# Side-chain swaps in a minibinder for a Phaeodactylibacter protein

The target is an N-acetyltransferase domain-containing protein from Phaeodactylibacter, possibly just one domain of it.

Target sequence: MKVRHKSSGELIEARVEPVEGKDWANIEKNNAFQFDWTLEKRHETYKVRLDSDEEILGLISFKDIPGEFRIHICLIEVNRRDVGRKKRYDHLAGCLLAFACEQSFKRDYEGYVSLRPKTELIGHYVSKYGFRQLGKNLFVELADAERLINEYLNNGR

The site spans target G67 to R70, where a helix gives way to a strand, along with the loops and strands around D108 to S114 and R132 to L142. The binder is a 63-residue miniprotein that presents its first helix and first strand to this surface.

Starting binder: MTLKEFNREARKAFRELGPNNGVMLEILSDKKFKLIFTSGKEIIVKKSEFTLEQLIKIVKEVV

A model of the two together, with the target as the first chain:
Amino acid sequence: MKVRHKSSGELIEARVEPVEGKDWANIEKNNAFQFDWTLEKRHETYKVRLDSDEEILGLISFKDIPGEFRIHICLIEVNRRDVGRKKRYDHLAGCLLAFACEQSFKRDYEGYVSLRPKTELIGHYVSKYGFRQLGKNLFVELADAERLINEYLNNGR
Amino acid sequence: MTLKEFNREARKAFRELGPNNGVMLEILSDKKFKLIFTSGKEIIVKKSEFTLEQLIKIVKEVV
């Protein structure tokens, strides 16, 4: 997968990997993330980083709900340095969302992924990532999940 | 029809109605599940009673 270096437009090789023991200590000590990620240790938690660098650029946690045939995103956050107008890299959240979609297909849930964002963020997820609304829950599936994978994991291929 | 197949067919049926149509399945117990629709309507279904006929009935009622 690739993320975009915003100032140059260059696409840079990135990867999504499980958060490991040493990463938890770094996340807890680092002021890079606003949310308390220690609560997410009970869930599947993944990091996005550049292939060439160990800095954690974003985090996602989700739980598997096999009885409902879906993945539910519990928390997603981009490094503070990459939020807003002065961000270094773009497409970080998109890569994490697309990874969740890929996991849903691998688990035979056909790309079914849900989240429950704050009300002010609903429009953002719908317009930017193509989520559909069900009350306070949002979801993607099938072709919508495939579009995310193609855009962010496969870089349009 | 399994619960997985029912969930898939329900989501497909509502997706084909257009972008403002959706359904979500939530487990309530070992005997019951709930369907939640974009309209905000909710229907409780017994796991022993879900069928293709029930799906068609649900779609007609919600639409």

All structures and outcomes here come from a structural model, so they are plausible predictions that no measurement has checked. Each mutant is compared with the parent, the best design up to that point. Swaps are always in the binder.

## R11->Y

Problem: Can tyrosine replace R11 in the first helix?

Solution: The mutant scores far below the parent, and the model cannot place it reliably. R11 forms salt bridges with target E110 and E141 and lies against Y112. A neutral, rigid ring probably suits this acidic patch poorly.

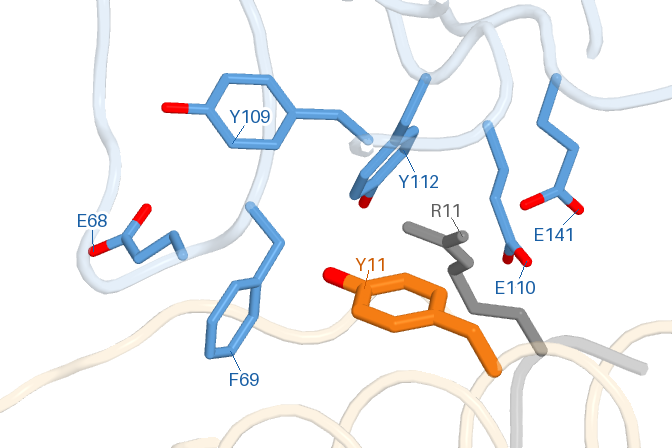
R11->Y laid onto the parent's pose near target E110, Y112 and E141, with the old side chain gray, the new one orange and target residues blue. Dashes in these pictures mark polar contacts in a single prediction; the text follows the consensus of the predictions, so the two can differ.

## L25->A

Problem: What does L25->A do in the first strand?

Solution: It is predicted to be harmful, and the pose becomes uncertain. L25 only grazes target E68, so contacts explain little. Its bulk may support the binder's own fold.

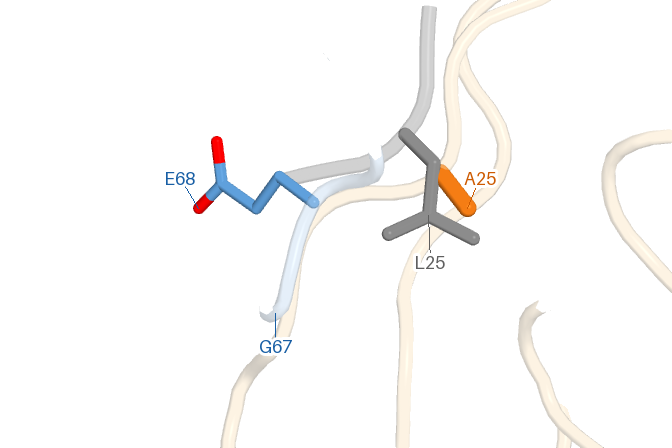
L25->A beside target G67 and E68.

## N7->Y and R8->F

Problem: How does the first helix fare with aromatic rings at both 7 and 8?

Solution: The modelled interface improves, and this mutant becomes the parent. N7 hydrogen-bonds to the backbone of target E68, while R8 has no lasting partner. Now both rings meet target F69, and F8 also reaches Y109 and E110. Binder P19 gains a backbone hydrogen bond to target R132. Covering the hydrophobic F69 is a likely benefit, though this mutant cannot apportion the credit.

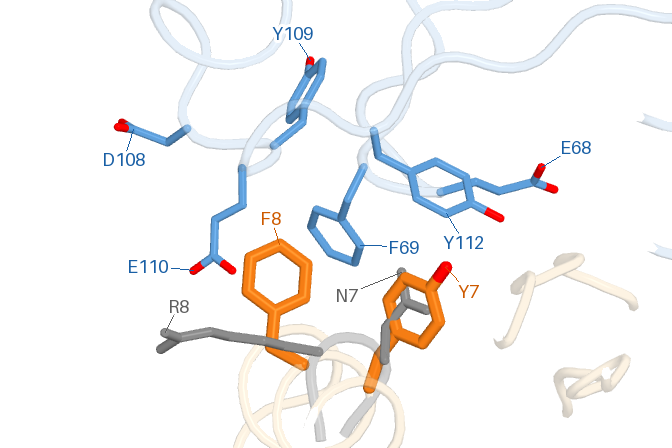
N7->Y and R8->F near target E68, F69, Y109 and E110.

## F8->R and N21->S

Problem: What if arginine returns to position 8 while loop residue N21 becomes serine?

Solution: Predicted binding is much weaker, with no dependable pose. The ring that lies against target F69, Y109 and E110 is gone, whereas N21 merely brushes target R132. That makes F8->R the likelier cause, but the swaps are not separated here.

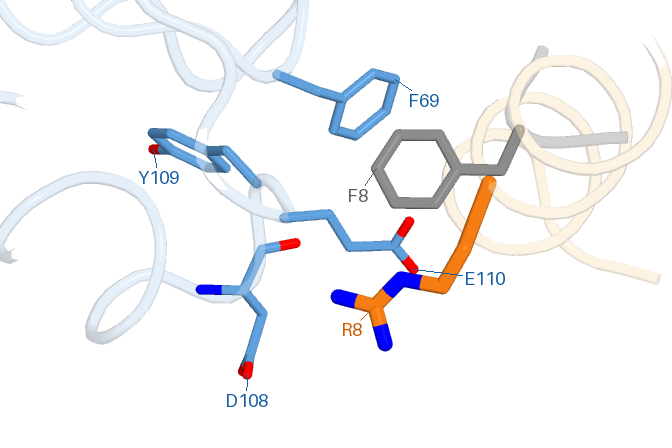
F8->R laid onto the parent's pose near target F69, Y109 and E110.

## Y7->F and E26->H

Problem: What follows from removing the hydroxyl of Y7 and putting histidine at strand position 26?

Solution: The mutant scores above the parent, and both swaps are carried forward. F7 still rests on target F69, and H26, like the glutamate, hardly reaches target E68. Binder R11 gains a hydrogen bond to the backbone of target Y109. A less polar ring may sit better beside F69, but either swap could be responsible.

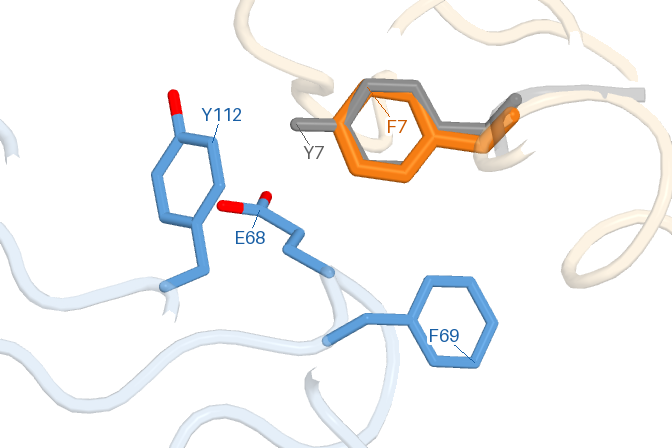
Y7->F near target E68, F69 and Y112.

## F8->R

Problem: What does F8->R do on its own?

Solution: The modelled interface deteriorates sharply. Arginine makes a salt bridge with target E110 and a hydrogen bond to the D108 backbone, but gives up the ring's packing against F69 and Y109. Those polar links, which compete with water, apparently cannot repay the loss.

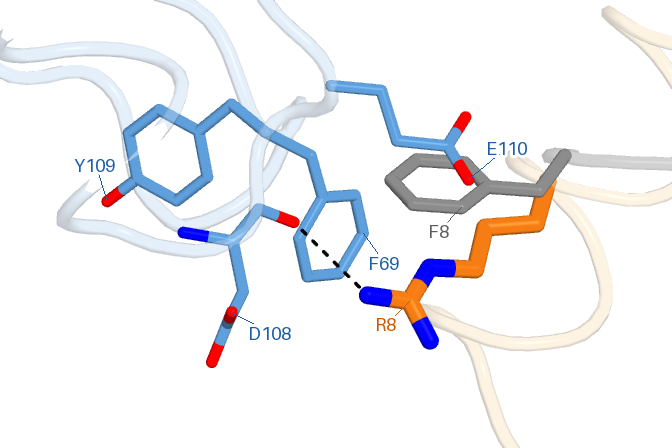
F8->R near target F69, D108, Y109 and E110.

## F8->L

Problem: Can leucine stand in for F8?

Solution: This mutant is predicted to bind more weakly. L8 keeps target F69 but no longer reaches Y109 or E110, and binder V23 loses its backbone hydrogen bond to target Y112. Leucine costs less than arginine, suggesting that hydrophobicity helps and a broad ring helps more.

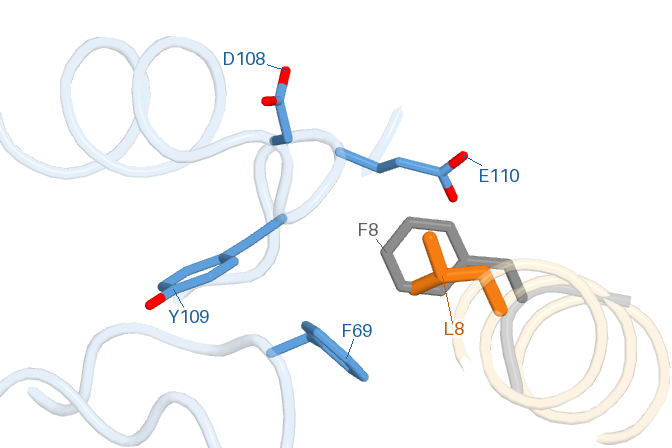
F8->L near target F69, Y109 and E110.

## P19->S

Problem: How does the loop after the first helix respond to P19->S?

Solution: The swap is predicted to be harmless, with no gain, so the parent keeps proline. Both residues hydrogen-bond to target R132 through the backbone, which needs no proline ring.

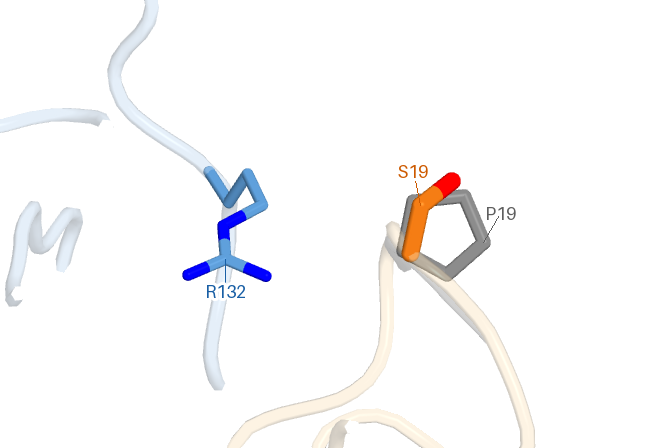
P19->S beside target R132.

## R11->H

Problem: Will histidine serve at position 11?

Solution: It scores far below the parent. R11 forms a salt bridge with target E141, lies against Y112 and hydrogen-bonds to the Y109 backbone. H11 touches and hydrogen-bonds to E141 alone, and the backbone bonds from binder P19 and V23 disappear. Shorter and mostly uncharged, histidine probably lacks the reach and charge this pocket favors.

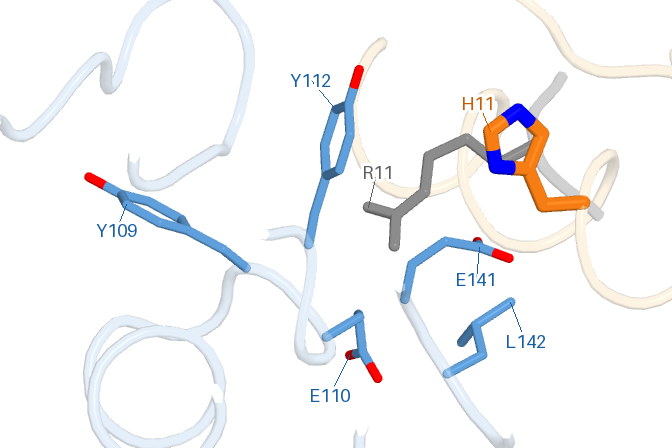
R11->H near target Y109, Y112 and E141.

## H26->E

Problem: What happens when position 26 reverts to glutamate?

Solution: The mutant scores level with the parent, which retains H26. Either residue only skims target E68. This suggests that Y7->F supplied the earlier gain when the two positions changed together.

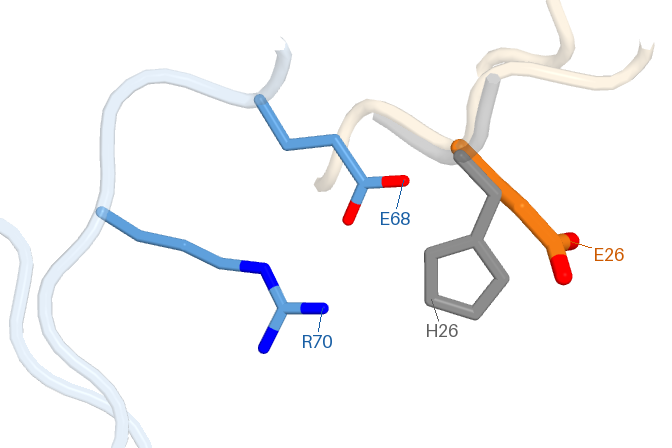
H26->E near target E68 and R70.

## R11->F and F37->Q

Problem: What comes of phenylalanine at 11 together with glutamine at 37, in the second strand?

Solution: The pair is predicted to be very harmful. F11 nestles against target Y112, F139 and E141 but cannot make arginine's salt bridge or hydrogen bond. Position 37 scarcely touches target L134 in either form. The other swaps at 11 point to the lost arginine, although F37->Q may also unsettle the fold.

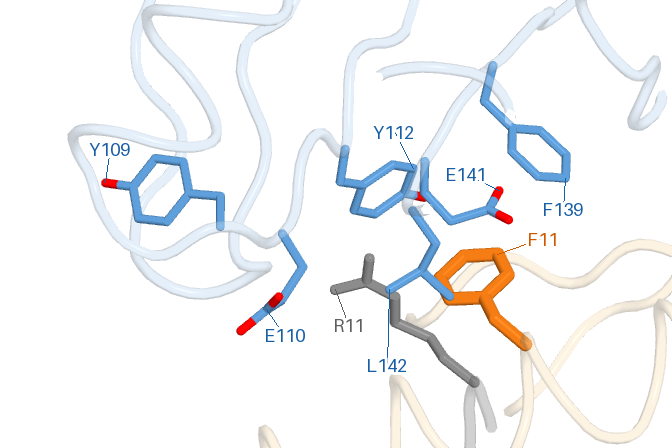
R11->F near target Y112, F139 and E141.

## K4->S

Problem: What is the effect of K4->S, early in the first helix?

Solution: The modelled interface deteriorates. K4 touches target F69 and D108 and hydrogen-bonds to the D108 backbone. S4 keeps only F69, and binder F8 slips off target F69 and Y109. The long lysine may help hold this end of the helix in position.

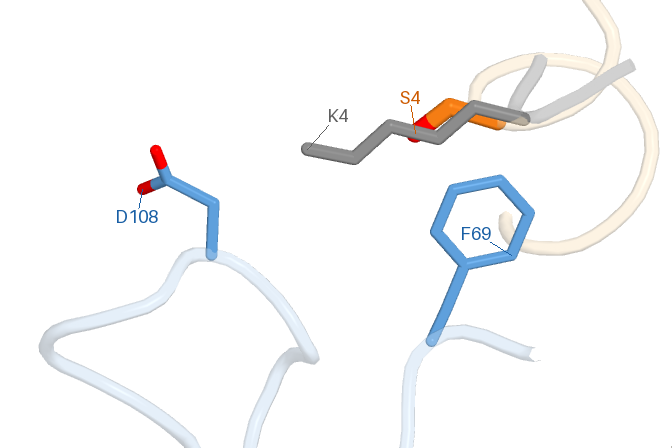
K4->S near target F69 and D108.

## L3->A

Problem: What about alanine one position earlier, at L3?

Solution: The mutant is predicted to bind much more weakly. L3 leans on target F69, while A3 makes no persistent contact. Leucine probably forms part of the hydrophobic cover over that ring.

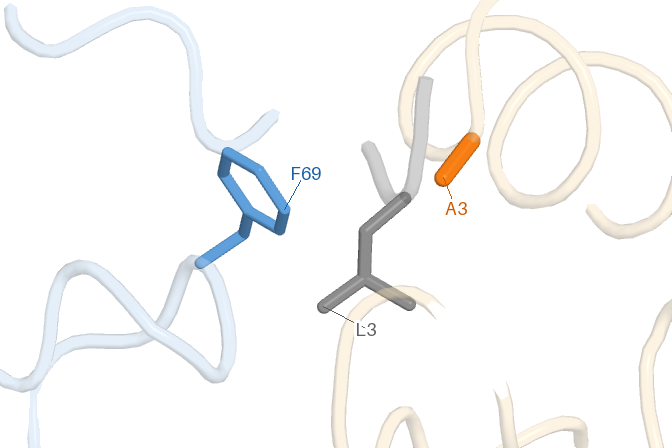
L3->A beside target F69.

## I27->N

Problem: How does the first strand take a polar asparagine at I27?

Solution: The prediction is essentially unchanged, and I27 stays. Both residues lie against target E68 and hydrogen-bond to it through the backbone, so the side chain seems secondary.

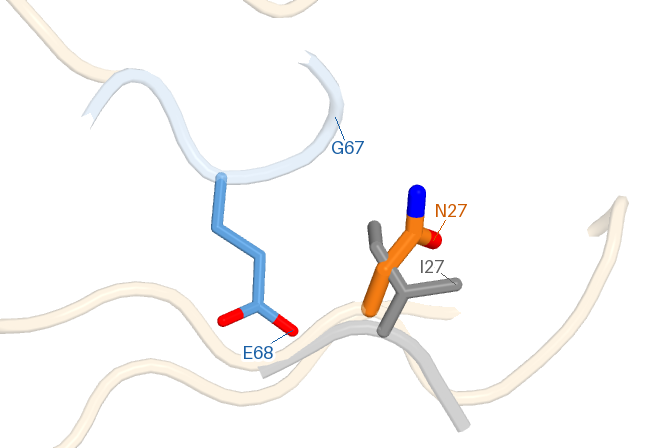
I27->N beside target G67 and E68.

## F7->L and I36->T

Problem: What do leucine at helix position 7 and threonine at strand position 36 do together?

Solution: The mutant falls far below the parent. L7 still meets target F69, but T36 nearly loses the contact that I36 makes with target L134, and binder P19 loses its bond to target R132. A smaller, polar residue plausibly suits L134 badly, but neither swap is tested alone.

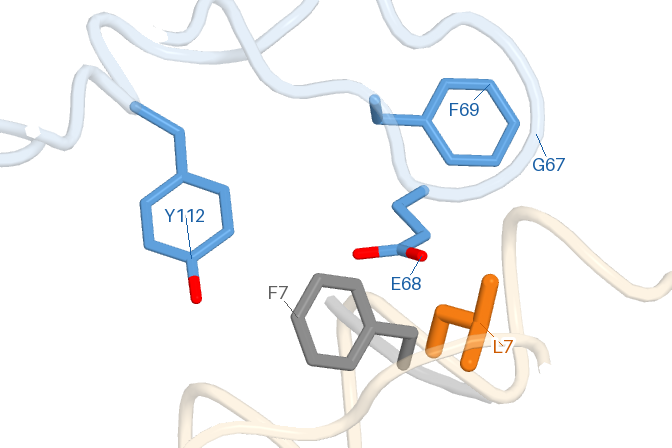
F7->L near target E68, F69 and Y112.

## L3->V

Problem: Can valine take the place of L3?

Solution: The swap is predicted to be very harmful, and no trustworthy pose emerges. Valine is hydrophobic but, like alanine, shorter than leucine, so reaching target F69 may be what counts. Valine is also a poorer helix former.

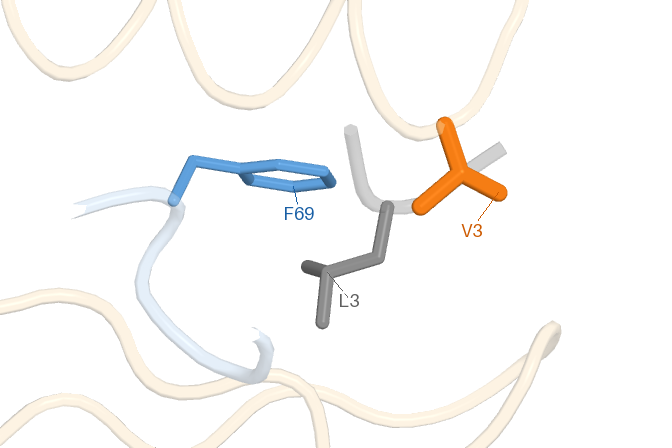
L3->V beside target F69.

## P19->V

Problem: And valine in the loop, at P19?

Solution: The mutant scores far below the parent, without a convincing pose. P19's backbone bond to target R132 does not explain this, since serine keeps it. Branching close to the backbone may disfavor a loop shape that proline and serine both allow.

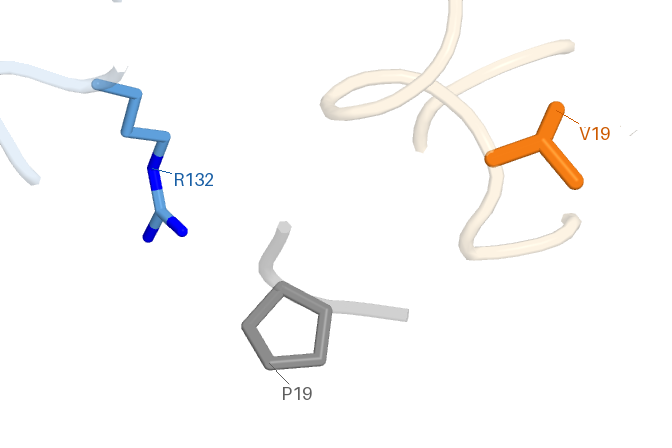
P19->V laid onto the parent's pose beside target R132.

## F7->I

Problem: What does isoleucine do at position 7?

Solution: It is predicted to bind more tightly and becomes the parent. I7, like F7, contacts target F69. Binder R11 now lies against F69 and hydrogen-bonds to the backbone of target E68 and F69, giving up its E141 salt bridge, while binder F8 leaves target Y109. The smaller side chain may make room for arginine to settle differently. Position 7 evidently needs no ring, though leucine's effect alone remains unknown.

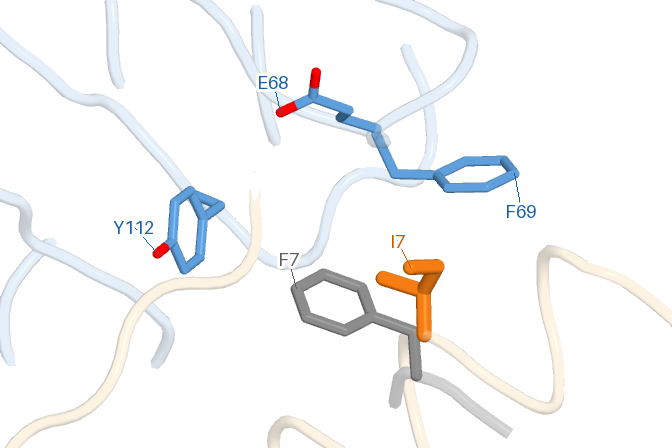
F7->I near target E68, F69 and Y112.

## L25->I

Problem: What results from exchanging L25 for its isomer, isoleucine?

Solution: The modelled interface improves, and the swap is kept. I25 only grazes target E68 and R70, but binder V23 gains a backbone hydrogen bond to target Y112, M24 meets target R70 and I7 meets target E68. The benefit is probably indirect: isoleucine favors strands and retains the bulk that alanine lacks.

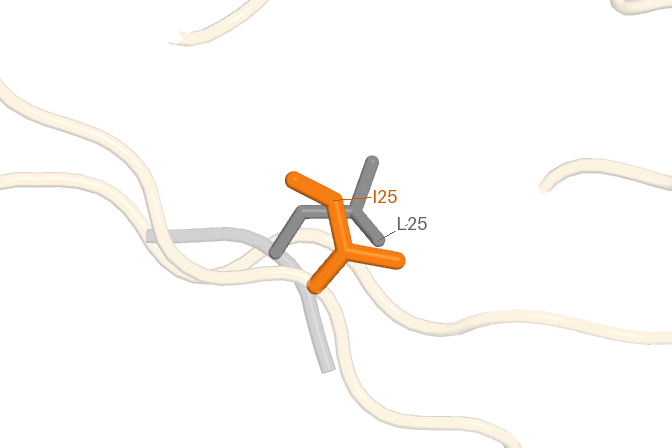
L25->I, with no target residue near enough to be drawn.

## What this target wants from a binder

The best design carries N7->I, R8->F, L25->I and E26->H. It scores far above the start, with a confidently predicted interface.

Final binder: MTLKEFIFEARKAFRELGPNNGVMIHILSDKKFKLIFTSGKEIIVKKSEFTLEQLIKIVKEVV

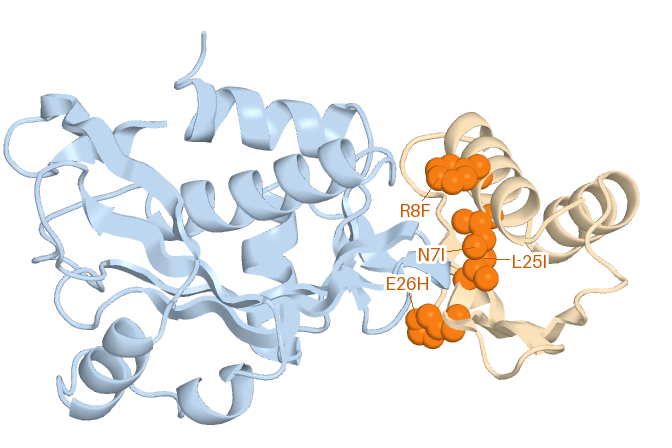
The final complex, with the target pale blue, the binder pale orange and side chains that differ from the start as orange spheres.

The predictions favor a hydrophobic cover for target F69, with isoleucine at binder position 7 and phenylalanine at 8, supported by leucine at 3 and the long lysine at 4. They favor arginine at 11, whose partners vary between designs but which no tested ring replaces. In the final model it hydrogen-bonds to the backbone of target E68 and F69, while binder R15 pairs with target E141.

Beyond the helix, binder P19, V23 and I27 make backbone hydrogen bonds to target R132, Y112 and E68, and binder M24 and I36 lie against target L134. Position 25 does best with a bulky, strand-forming residue. Serine at 19, glutamate at 26 and asparagine at 27 appear tolerated.

The predictions argue against shortening positions 3, 4 or 25, putting valine at 19, or trading the ring at 8 for a salt bridge.